The target was a NUDIX domain-containing protein, or possibly one domain of it.

Target sequence: MYKNYRKGIFCVVYYRKEFLLLHRKLHWKGWEFPKGGIKRGESKEKAALREVKEETGLDVLKLRKFPVKGRFTYDKRTQASRKARGATYVLFSALVEKNKVRLCRKEHDGFRWCSAEEALGLLTWPNQRHCLEIVAKSLGIRK

Starting nanobody (VHH), numbered sequentially like the target: QVQLVESGGGLVQPGRSLRLSCAASGYLLRNYLVAWYRQAPGKQRELVASIFTDGSTYYADSVKGRFTISRDNGKNTVYLQMNSLKPEDTAVYYCNVPALDYWGQGTQVTVSS

Computed backbone of the complex, before any changes:
């Protein structure tokens, strides 16, 4: 059983009042916003920019870090693949233009631009719903 | 192919209840997040409620405490119990499996005295 946690980021990608959700197919199925691990020698900010570009093909116009951290435990398949019990995360928001989304096909098989309410009703994990509420509140979309 | 059939809509007086059904054929709904949406005339379609594969639920603020989404695995059906209906709930209600992005014809709910 693994005991270590990978360091990572969550990134809430948005355009105006819409949030980009990705449909995950690798290791588990459901809806999430972009996330990923921080590479050795890489800042959290660089990791957030890289993960958004890799997973969505979108360029970030404005990146904002939030004072929100947490961790989660991977399912058994993901633990074996990552050789880790789970990941820690730091929360970012990323403003983009609503350009053509190009998915990383290994991990995701779909995407949807959602209102805040729709995103809260689709996101699989409670910690991601919480993170989305924080970002939406900061944007003046939700109270 | 995915087939979703909504039913249970109708005309009711304010304060009354309706139960909508979403039945699927050709696949098992228990393996998917299922959501109810509604669209009133001249408005954008909005999410009303979701039920996740683990049975947890989400409700829009406008229906919280009045509507209940549920799942019957034996009948391969998802329900929306709508209590204390208001004229503002008047809309076409759609069942959707977001991962499959398929929309049915919907079922009309009209709340009027």
């Amino acid at each position: 059983m693994y005991k270590n946690y990978r360091k990572g980021i969550f990134c809430v990608v948005y355009y105006r009042k819409e949030f980009l959700l990705l449909h995950r197919k690798l290791h588990w199925k459901g809806w999430e916003f972009p996330k990923g691990g921080i590479k050795r020698g890489e800042s959290k900010e660089k990791a957030a920019l890289r993960e958004v570009k890799e997973e969505t093909g979108l360029d970030v116009l404005k990146l904002r870090k939030f004072p929100v951290k947490g961790r989660f435990t991977y399912d058994k398949r993901t633990q074996a693949s990552r050789k880790a019990r789970g990941a820690t995360y730091v929360l970012f928001s990323a403003l983009v233009e609503k350009n053509k989304v190009r998915l990383c096909r290994k991990e995701h098989d779909g995407f949807r631009w959602c209102s805040a309410e729709e995103a809260l009703g689709l996101l699989t994990w409670p910690n991601q719903r919480h993170c989305l509420e924080i970002v939406a509140k900061s944007l003046g979309i939700r109270k | 192919q995915v087939q979703l059939v909504e039913s249970g809509g109708g005309l009711v007086q304010p304060g009354r209840s309706l139960r909508l059904s979403c039945a699927a054929s050709g696949y098992l709904l228990r393996n998917y997040l299922v959501a109810w949406y509604r669209q009133a005339p001249g408005k954008q379609r909005e999410l009303v409620a979701s039920i996740f594969t683990d049975g947890s639920t989400y409700y829009a603020d406008s229906v919280k405490g009045r509507f209940t989404i549920s799942r019957d695995n034996g009948k391969n059906t998802v329900y929306l119990q709508m209590n204390s209906l208001k004229p503002e709930d008047t809309a076409v209600y759609y069942c959707n499996v977001p991962a499959l992005d398929y929309w049915g014809q919907g079922t009309q709910v009209t709340v009027s005295s």

Nothing was tested at the bench, and every structure and effect on binding described here came from computation.

The first step made D101→N in the binder's CDR3, and predicted target affinity was higher than for the starting design. D101 had formed a salt bridge with R112, on a strand of the target, and the asparagine kept a hydrogen bond to the same arginine. A neutral amide costs less to pull out of water than a carboxylate, which may have offset the lost charge attraction, although the contacts alone did not explain the gain. The variant became the parent, the design on which further mutations were built.

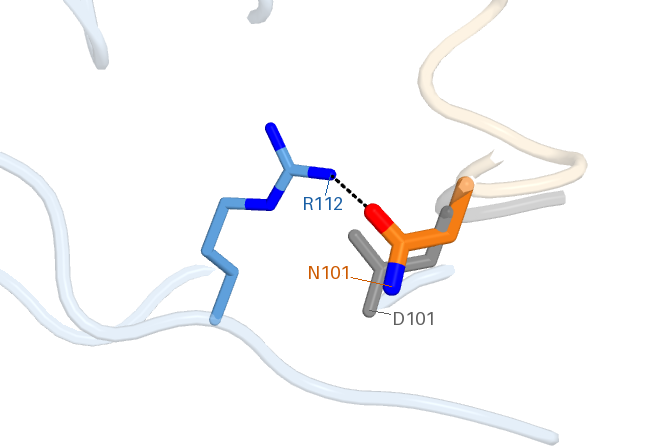
D101→N beside target R112, with the old side chain in gray, the new one in orange and the target in blue. Each close-up shows one of several predicted models, with close polar atoms joined by dashes; the discussion ignores those that don't recur across predictions.

Next came Y58→D in CDR2, and modelled affinity for the target worsened sharply. The tyrosine had lain against a helical patch formed by target E117, L120 and G121, with a hydrogen bond to E117. The aspartate variant could not be placed on the target with any confidence. It probably both uncovered the patch and brought a negative charge close to E117. Y58 was kept.

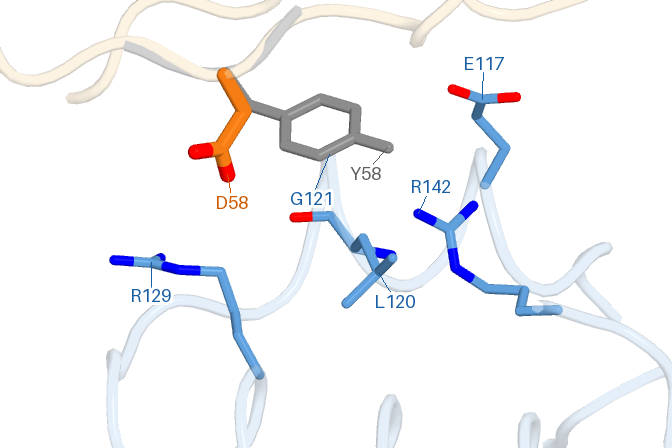
Y58→D laid onto the parent's pose, near target E117, L120, G121, R129 and R142.

The predicted outcome of Y58→L for engagement of the target was a large loss. No reliable binding arrangement emerged, and the mutation was dropped. Leucine carried no charge to clash with target E117, so repulsion could not be the whole story at this position. Glycine has no side chain and leaves the helix backbone exposed at target G121, a surface that a flat ring plausibly covered better than a short, branched group.

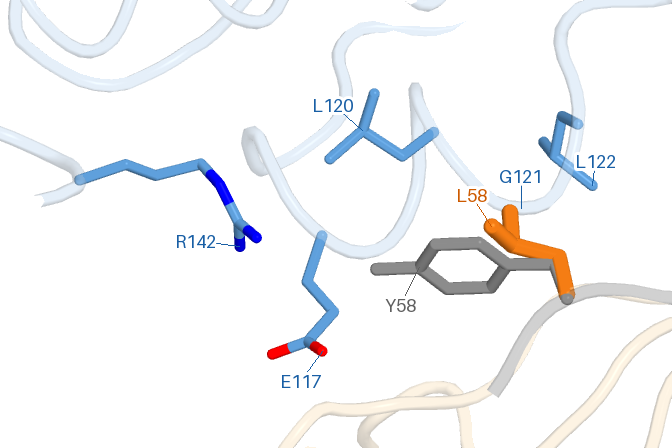
Y58→L superposed on the parent's pose, with target E117, L120, G121, L122 and R142.

Y58→K was expected to weaken the complex with the target greatly. In principle a lysine could have paired with target E117, but the variant's placement was too uncertain to show any such contact. A thin, flexible chain was likely a poor substitute for the ring against target L120 and G121, and its charge may have been unwelcome near target R129 and R142. The parent stood.

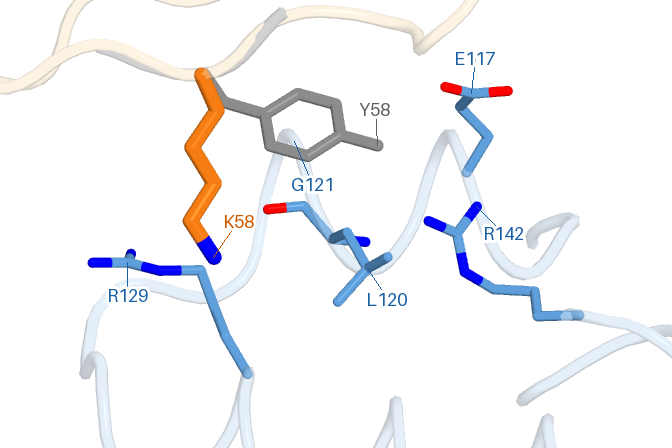
Y58→K set onto the parent's pose, among target E117, L120, G121, R129 and R142.

With N96→W and P98→D together in CDR3, the complex was computed to be far less stable. In the parent, N96 had only grazed target R112, while P98 had rested against target W31 and L122. The double variant had no dependable pose. Aspartate put a charge where proline had met hydrophobic side chains and removed a restraint on the loop, while tryptophan added considerable bulk at the loop's base. Either could have been responsible, and neither was retained.

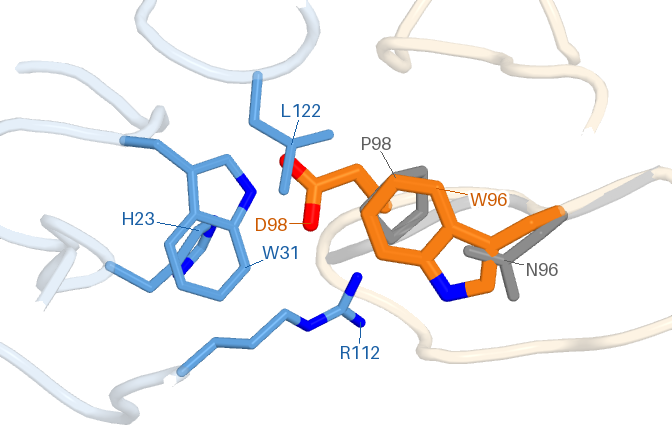
N96→W and P98→D laid onto the parent's pose, with target H23, W31, R112 and L122.

The variant combining L33→Y in CDR1 with Y58→F in CDR2 was predicted to leave the binder much less able to bind the target. L33 had packed against target L122, and Y58 against the neighboring patch at target E117, L120 and G121. One mutation installed a large ring and the other removed a hydroxyl. With the position of the binder now uncertain, this step could not separate their effects, and the pair was discarded.

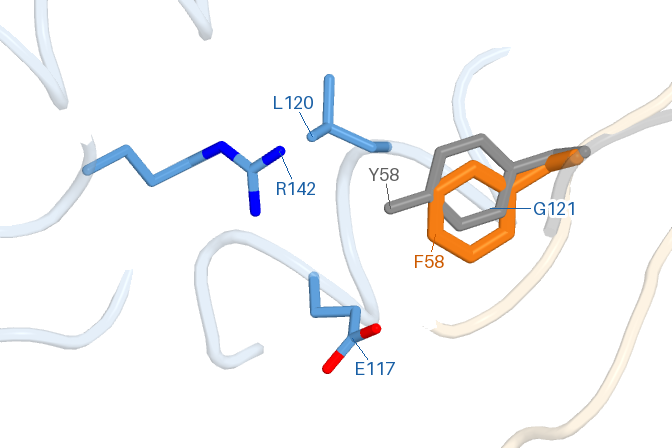
The Y58→F mutation of this pair, with target E117, L120, G121 and R142.

For S50→H in CDR2, predicted target affinity was far lower than the parent's. The serine had sat directly against target G121 and hydrogen-bonded to its backbone. Histidine can also donate a hydrogen bond, but no convincing complex was found for it. The likely difficulty was space, since a ring inserted where a small side chain already reached the target's backbone would hold the two surfaces apart. S50 stayed.

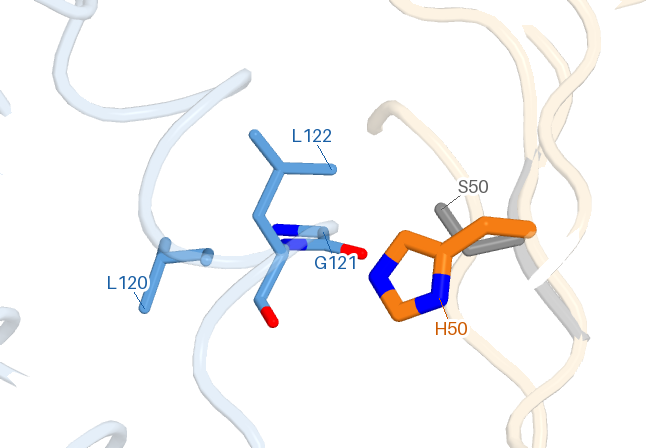
S50→H superposed on the parent's pose, beside target L120, G121 and L122.

N96→T followed, and computed affinity for the target worsened. The asparagine's faint contact with target R112 gave way to no consistent contact at all, and the binder's P98 also stopped packing against target W31. This suggested an indirect effect, in which a β-branched residue at the base of CDR3 shifted the loop beyond it. The parent kept N96.

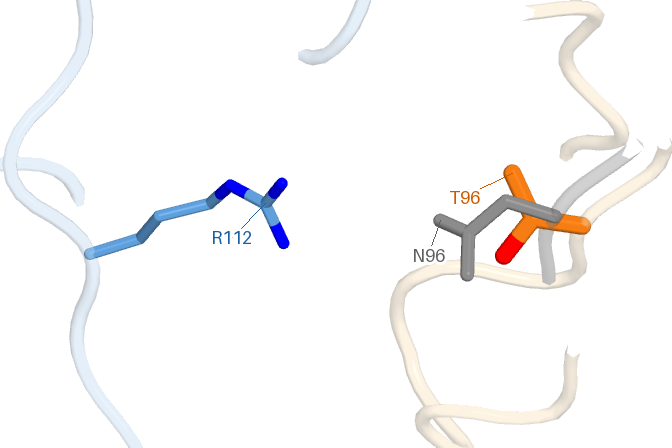
N96→T near target R112.

The modelled outcome of Y58→R was a severe loss of engagement with the target. Arginine offered a planar end group and a charge complementary to target E117, yet nothing could be placed with confidence where the tyrosine had been. As with lysine, a possible salt bridge seemed unable to replace an aromatic ring on target L120 and G121. The mutation was not carried forward.

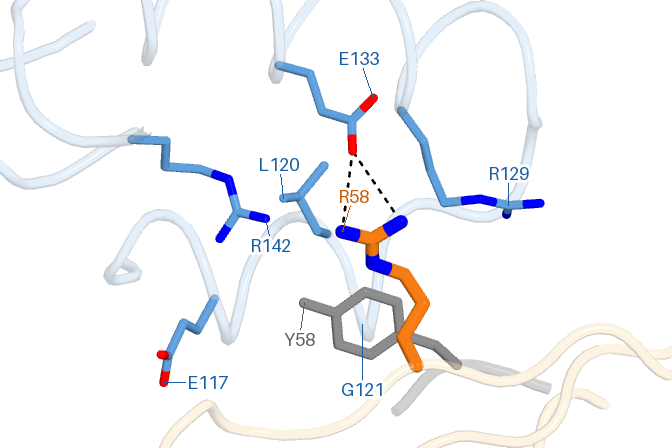
Y58→R with target E117, L120, G121, R129, E133 and R142.

Y58→W and Y59→W, made together in CDR2, were expected to weaken the complex. Y58 had covered the helical patch, whereas Y59 had only brushed target E117. The predicted loss was milder than in the earlier steps at position 58, although the pose was again unreliable. Keeping an aromatic face may have helped, with the larger indole fitting imperfectly, but the second tryptophan made that reading tentative. Both tyrosines remained.

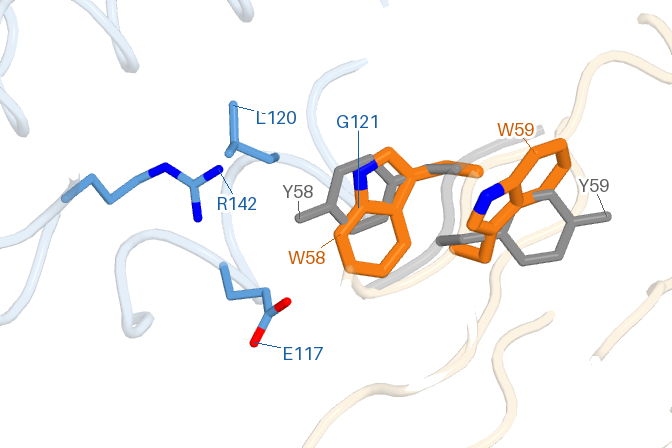
Y58→W and Y59→W with target E117, L120, G121 and R142.

Once the binder acquired L33→M in CDR1, the complex was predicted to be much less stable. The leucine's packing against target L122 had no identifiable replacement, because the variant did not settle into a trustworthy pose. Methionine is similarly hydrophobic but longer and more flexible, so the position may have depended on a particular shape more than on hydrophobicity. The contacts did not account for so large a loss, and the parent was unchanged.

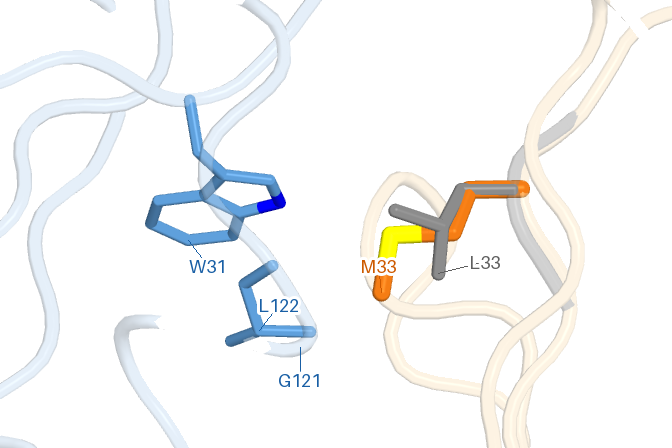
L33→M set onto the parent's pose, near target W31, G121 and L122.

Y58→F on its own was predicted to leave the binder better able to bind the target. Phenylalanine kept the packing against target E117, L120 and G121 and gave up the hydrogen bond to E117. The ring therefore appeared to be the useful part of the tyrosine, and the hydroxyl may have cost more to desolvate than it returned. The result also pointed to L33→Y as the likely source of the loss in the earlier pair. F58 joined N101 in the new parent.

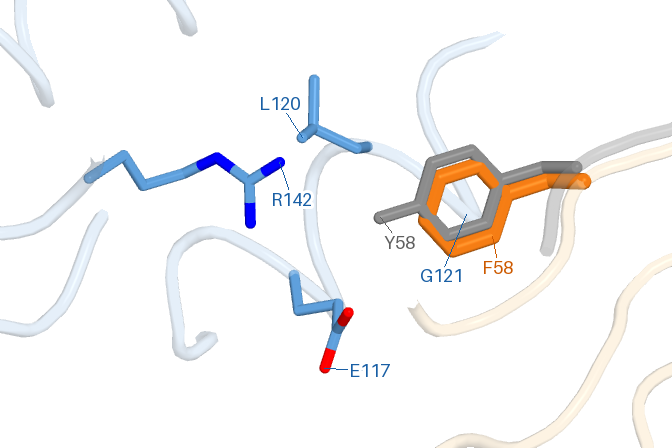
Y58→F against target E117, L120, G121 and R142.

For the CDR1 variant with L29→S and L33→H, predicted target affinity was far higher than the parent's. Position 29 made no lasting contact with the target before or after. At position 33, packing against target L122 gave way to a histidine hydrogen bond to the backbone of target G121.

The rest of the interface shifted too. In CDR3, P98 and A99 gained backbone hydrogen bonds to target W31 and H23, respectively, and L100 came to rest against target K29. Meanwhile, framework Y37 lost its hydrogen bond to target R112, and F52 in CDR2 left target L122 and L123. A compact polar ring may have anchored the binder on the helix in a way that tyrosine and methionine could not, seating CDR3 more closely. S29 could also have altered the shape of CDR1, however, so the credit belonged to the pair. Both were carried forward.

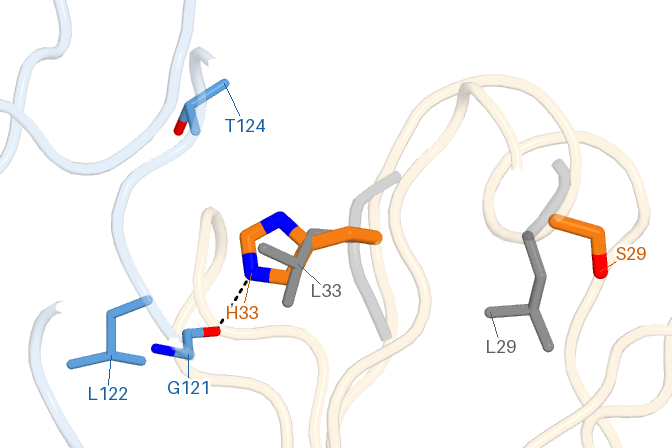
L29→S and L33→H, with the old binder laid onto the new pose, near target G121, L122 and T124.

The reversal F58→Y came next, and modelled affinity for the target worsened greatly. The ring still packed against target E117, L120 and G121, and the restored hydroxyl now hydrogen-bonded to target R142. The contacts did not explain the size of the loss. Phenylalanine had nevertheless been favored over tyrosine in two different backgrounds, a reminder that an extra hydrogen bond need not pay for itself. F58 was kept.

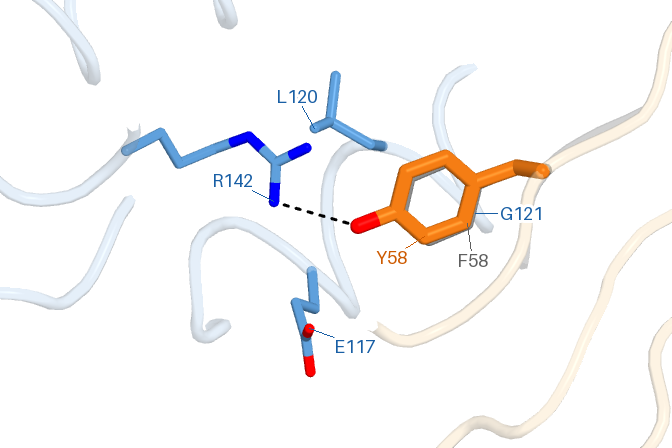
F58→Y with target E117, L120, G121 and R142.

The predicted outcome of T57→S in CDR2 was essentially no change in engagement of the target. Neither residue made a sustained contact with it, so removing a methyl group presumably left the interface much as it was. The parent retained T57.

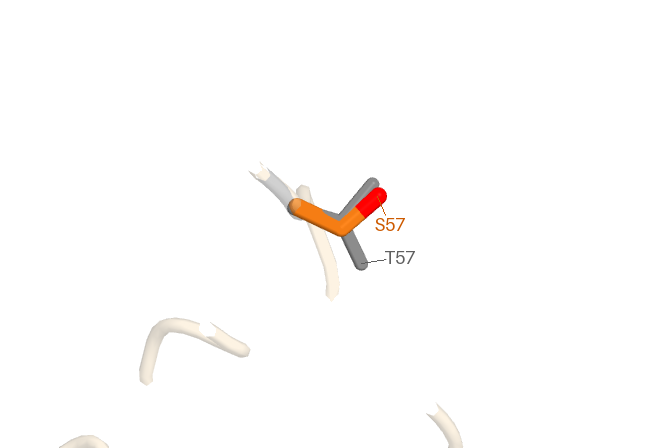
T57→S, with no target residue close enough to be drawn.

S56→D together with T57→S was expected to strengthen the complex. Position 56 only skimmed target R129 as either serine or aspartate, and position 57 remained out of contact. The new salt bridge to R129 came from the binder's nearby D54. Y37 also regained its hydrogen bond to target R112, and A99 took over from L100 against target K29. Since T57→S alone had been neutral, S56→D was the likelier cause, perhaps by adjusting the CDR2 turn and adding negative charge near the arginine. Both mutations entered the parent.

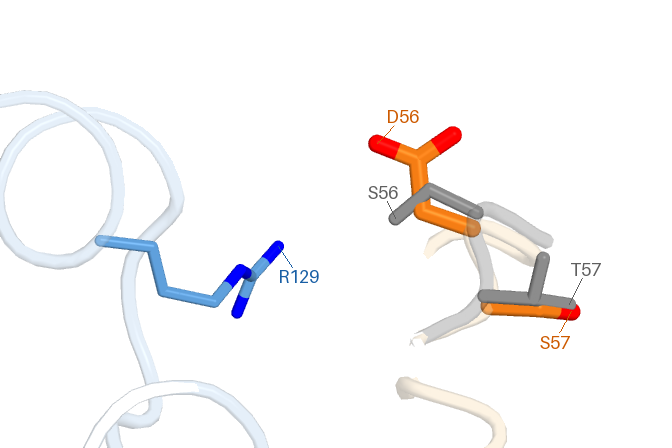
S56→D and T57→S near target R129.

With F58→L, the complex was computed to be far less stable. The phenylalanine had covered target E117, L120 and G121, and the leucine variant had no credible pose. This repeated the earlier leucine result, suggesting that gains elsewhere had not relieved the need for a flat ring here. The parent stood.

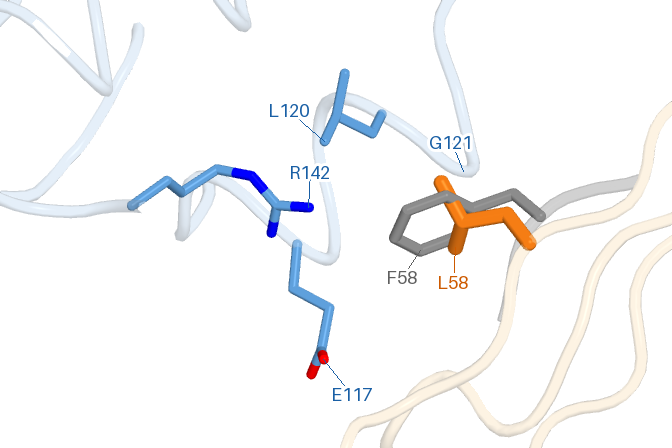
F58→L with target E117, L120, G121 and R142.

The CDR2 variant with F52→L and F58→D was predicted to leave the binder much less able to bind the target. F52 had packed against target G121 and R129, and F58 against the adjoining helical patch. With both rings gone, the binder's placement was unresolved. Aspartate at position 58 had already caused a large predicted loss by itself, so this step said little about leucine at position 52. Neither mutation was kept.

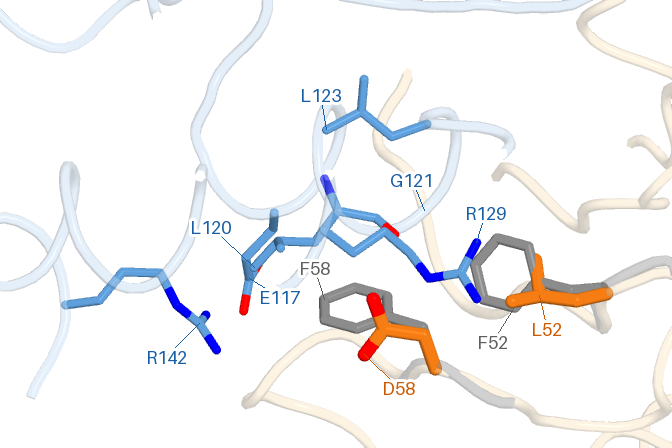
F52→L and F58→D laid onto the parent's pose, with target E117, L120, G121, L123, R129 and R142.

The best design overall carried L29→S, L33→H, S56→D, T57→S, Y58→F and D101→N. It was predicted to bind far better than the starting nanobody, with a confidently modelled interface.

Final sequence: QVQLVESGGGLVQPGRSLRLSCAASGYLSRNYHVAWYRQAPGKQRELVASIFTDGDSFYADSVKGRFTISRDNGKNTVYLQMNSLKPEDTAVYYCNVPALNYWGQGTQVTVSS

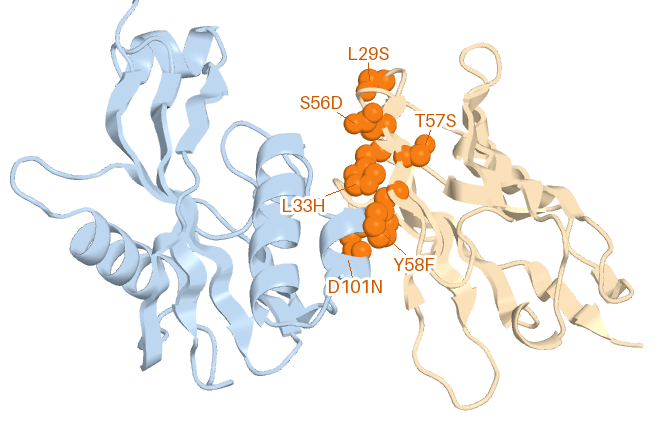
The final complex, with the target in pale blue, the binder in pale orange and the side chains that differ from the start as orange spheres.

Taken together, the predictions favored a binder built around the target helix from E117 to L122, especially the exposed backbone at G121. Phenylalanine was the preferred residue at binder position 58, lying flat on target E117, L120 and G121. Small, polar S50 and the H33 introduced alongside S29 hydrogen-bonded to the G121 backbone, and H33 also packed against target L122 in the final model. Framework Y37 and L47 covered target E118, with Y37 hydrogen-bonding to it and to target R112, although neither was mutated.

Around that core, the favored design met target R129 with the ring of F52 and the charge of D54, in a loop carrying D56. In CDR3, P98 and A99 offered backbone hydrogen bonds to target H23 and W31 and packed against target L122 and K29. Asparagine was preferred to threonine at position 96 and to aspartate at position 101, though neither position was a notable contact in the final model. Like charges remained between binder D61 and target E117, and between binder K64 and target R142, and their cost was untested.

The predictions argued against charged or aliphatic residues at binder position 58 and against restoring its hydroxyl. They also disfavored histidine at 50, methionine and probably tyrosine at 33, tryptophans at 58 and 59 together, and tryptophan at 96 combined with aspartate at 98. What they favored most was a close fit to the target helix, with flat rings over its surface and compact polar side chains reaching its backbone.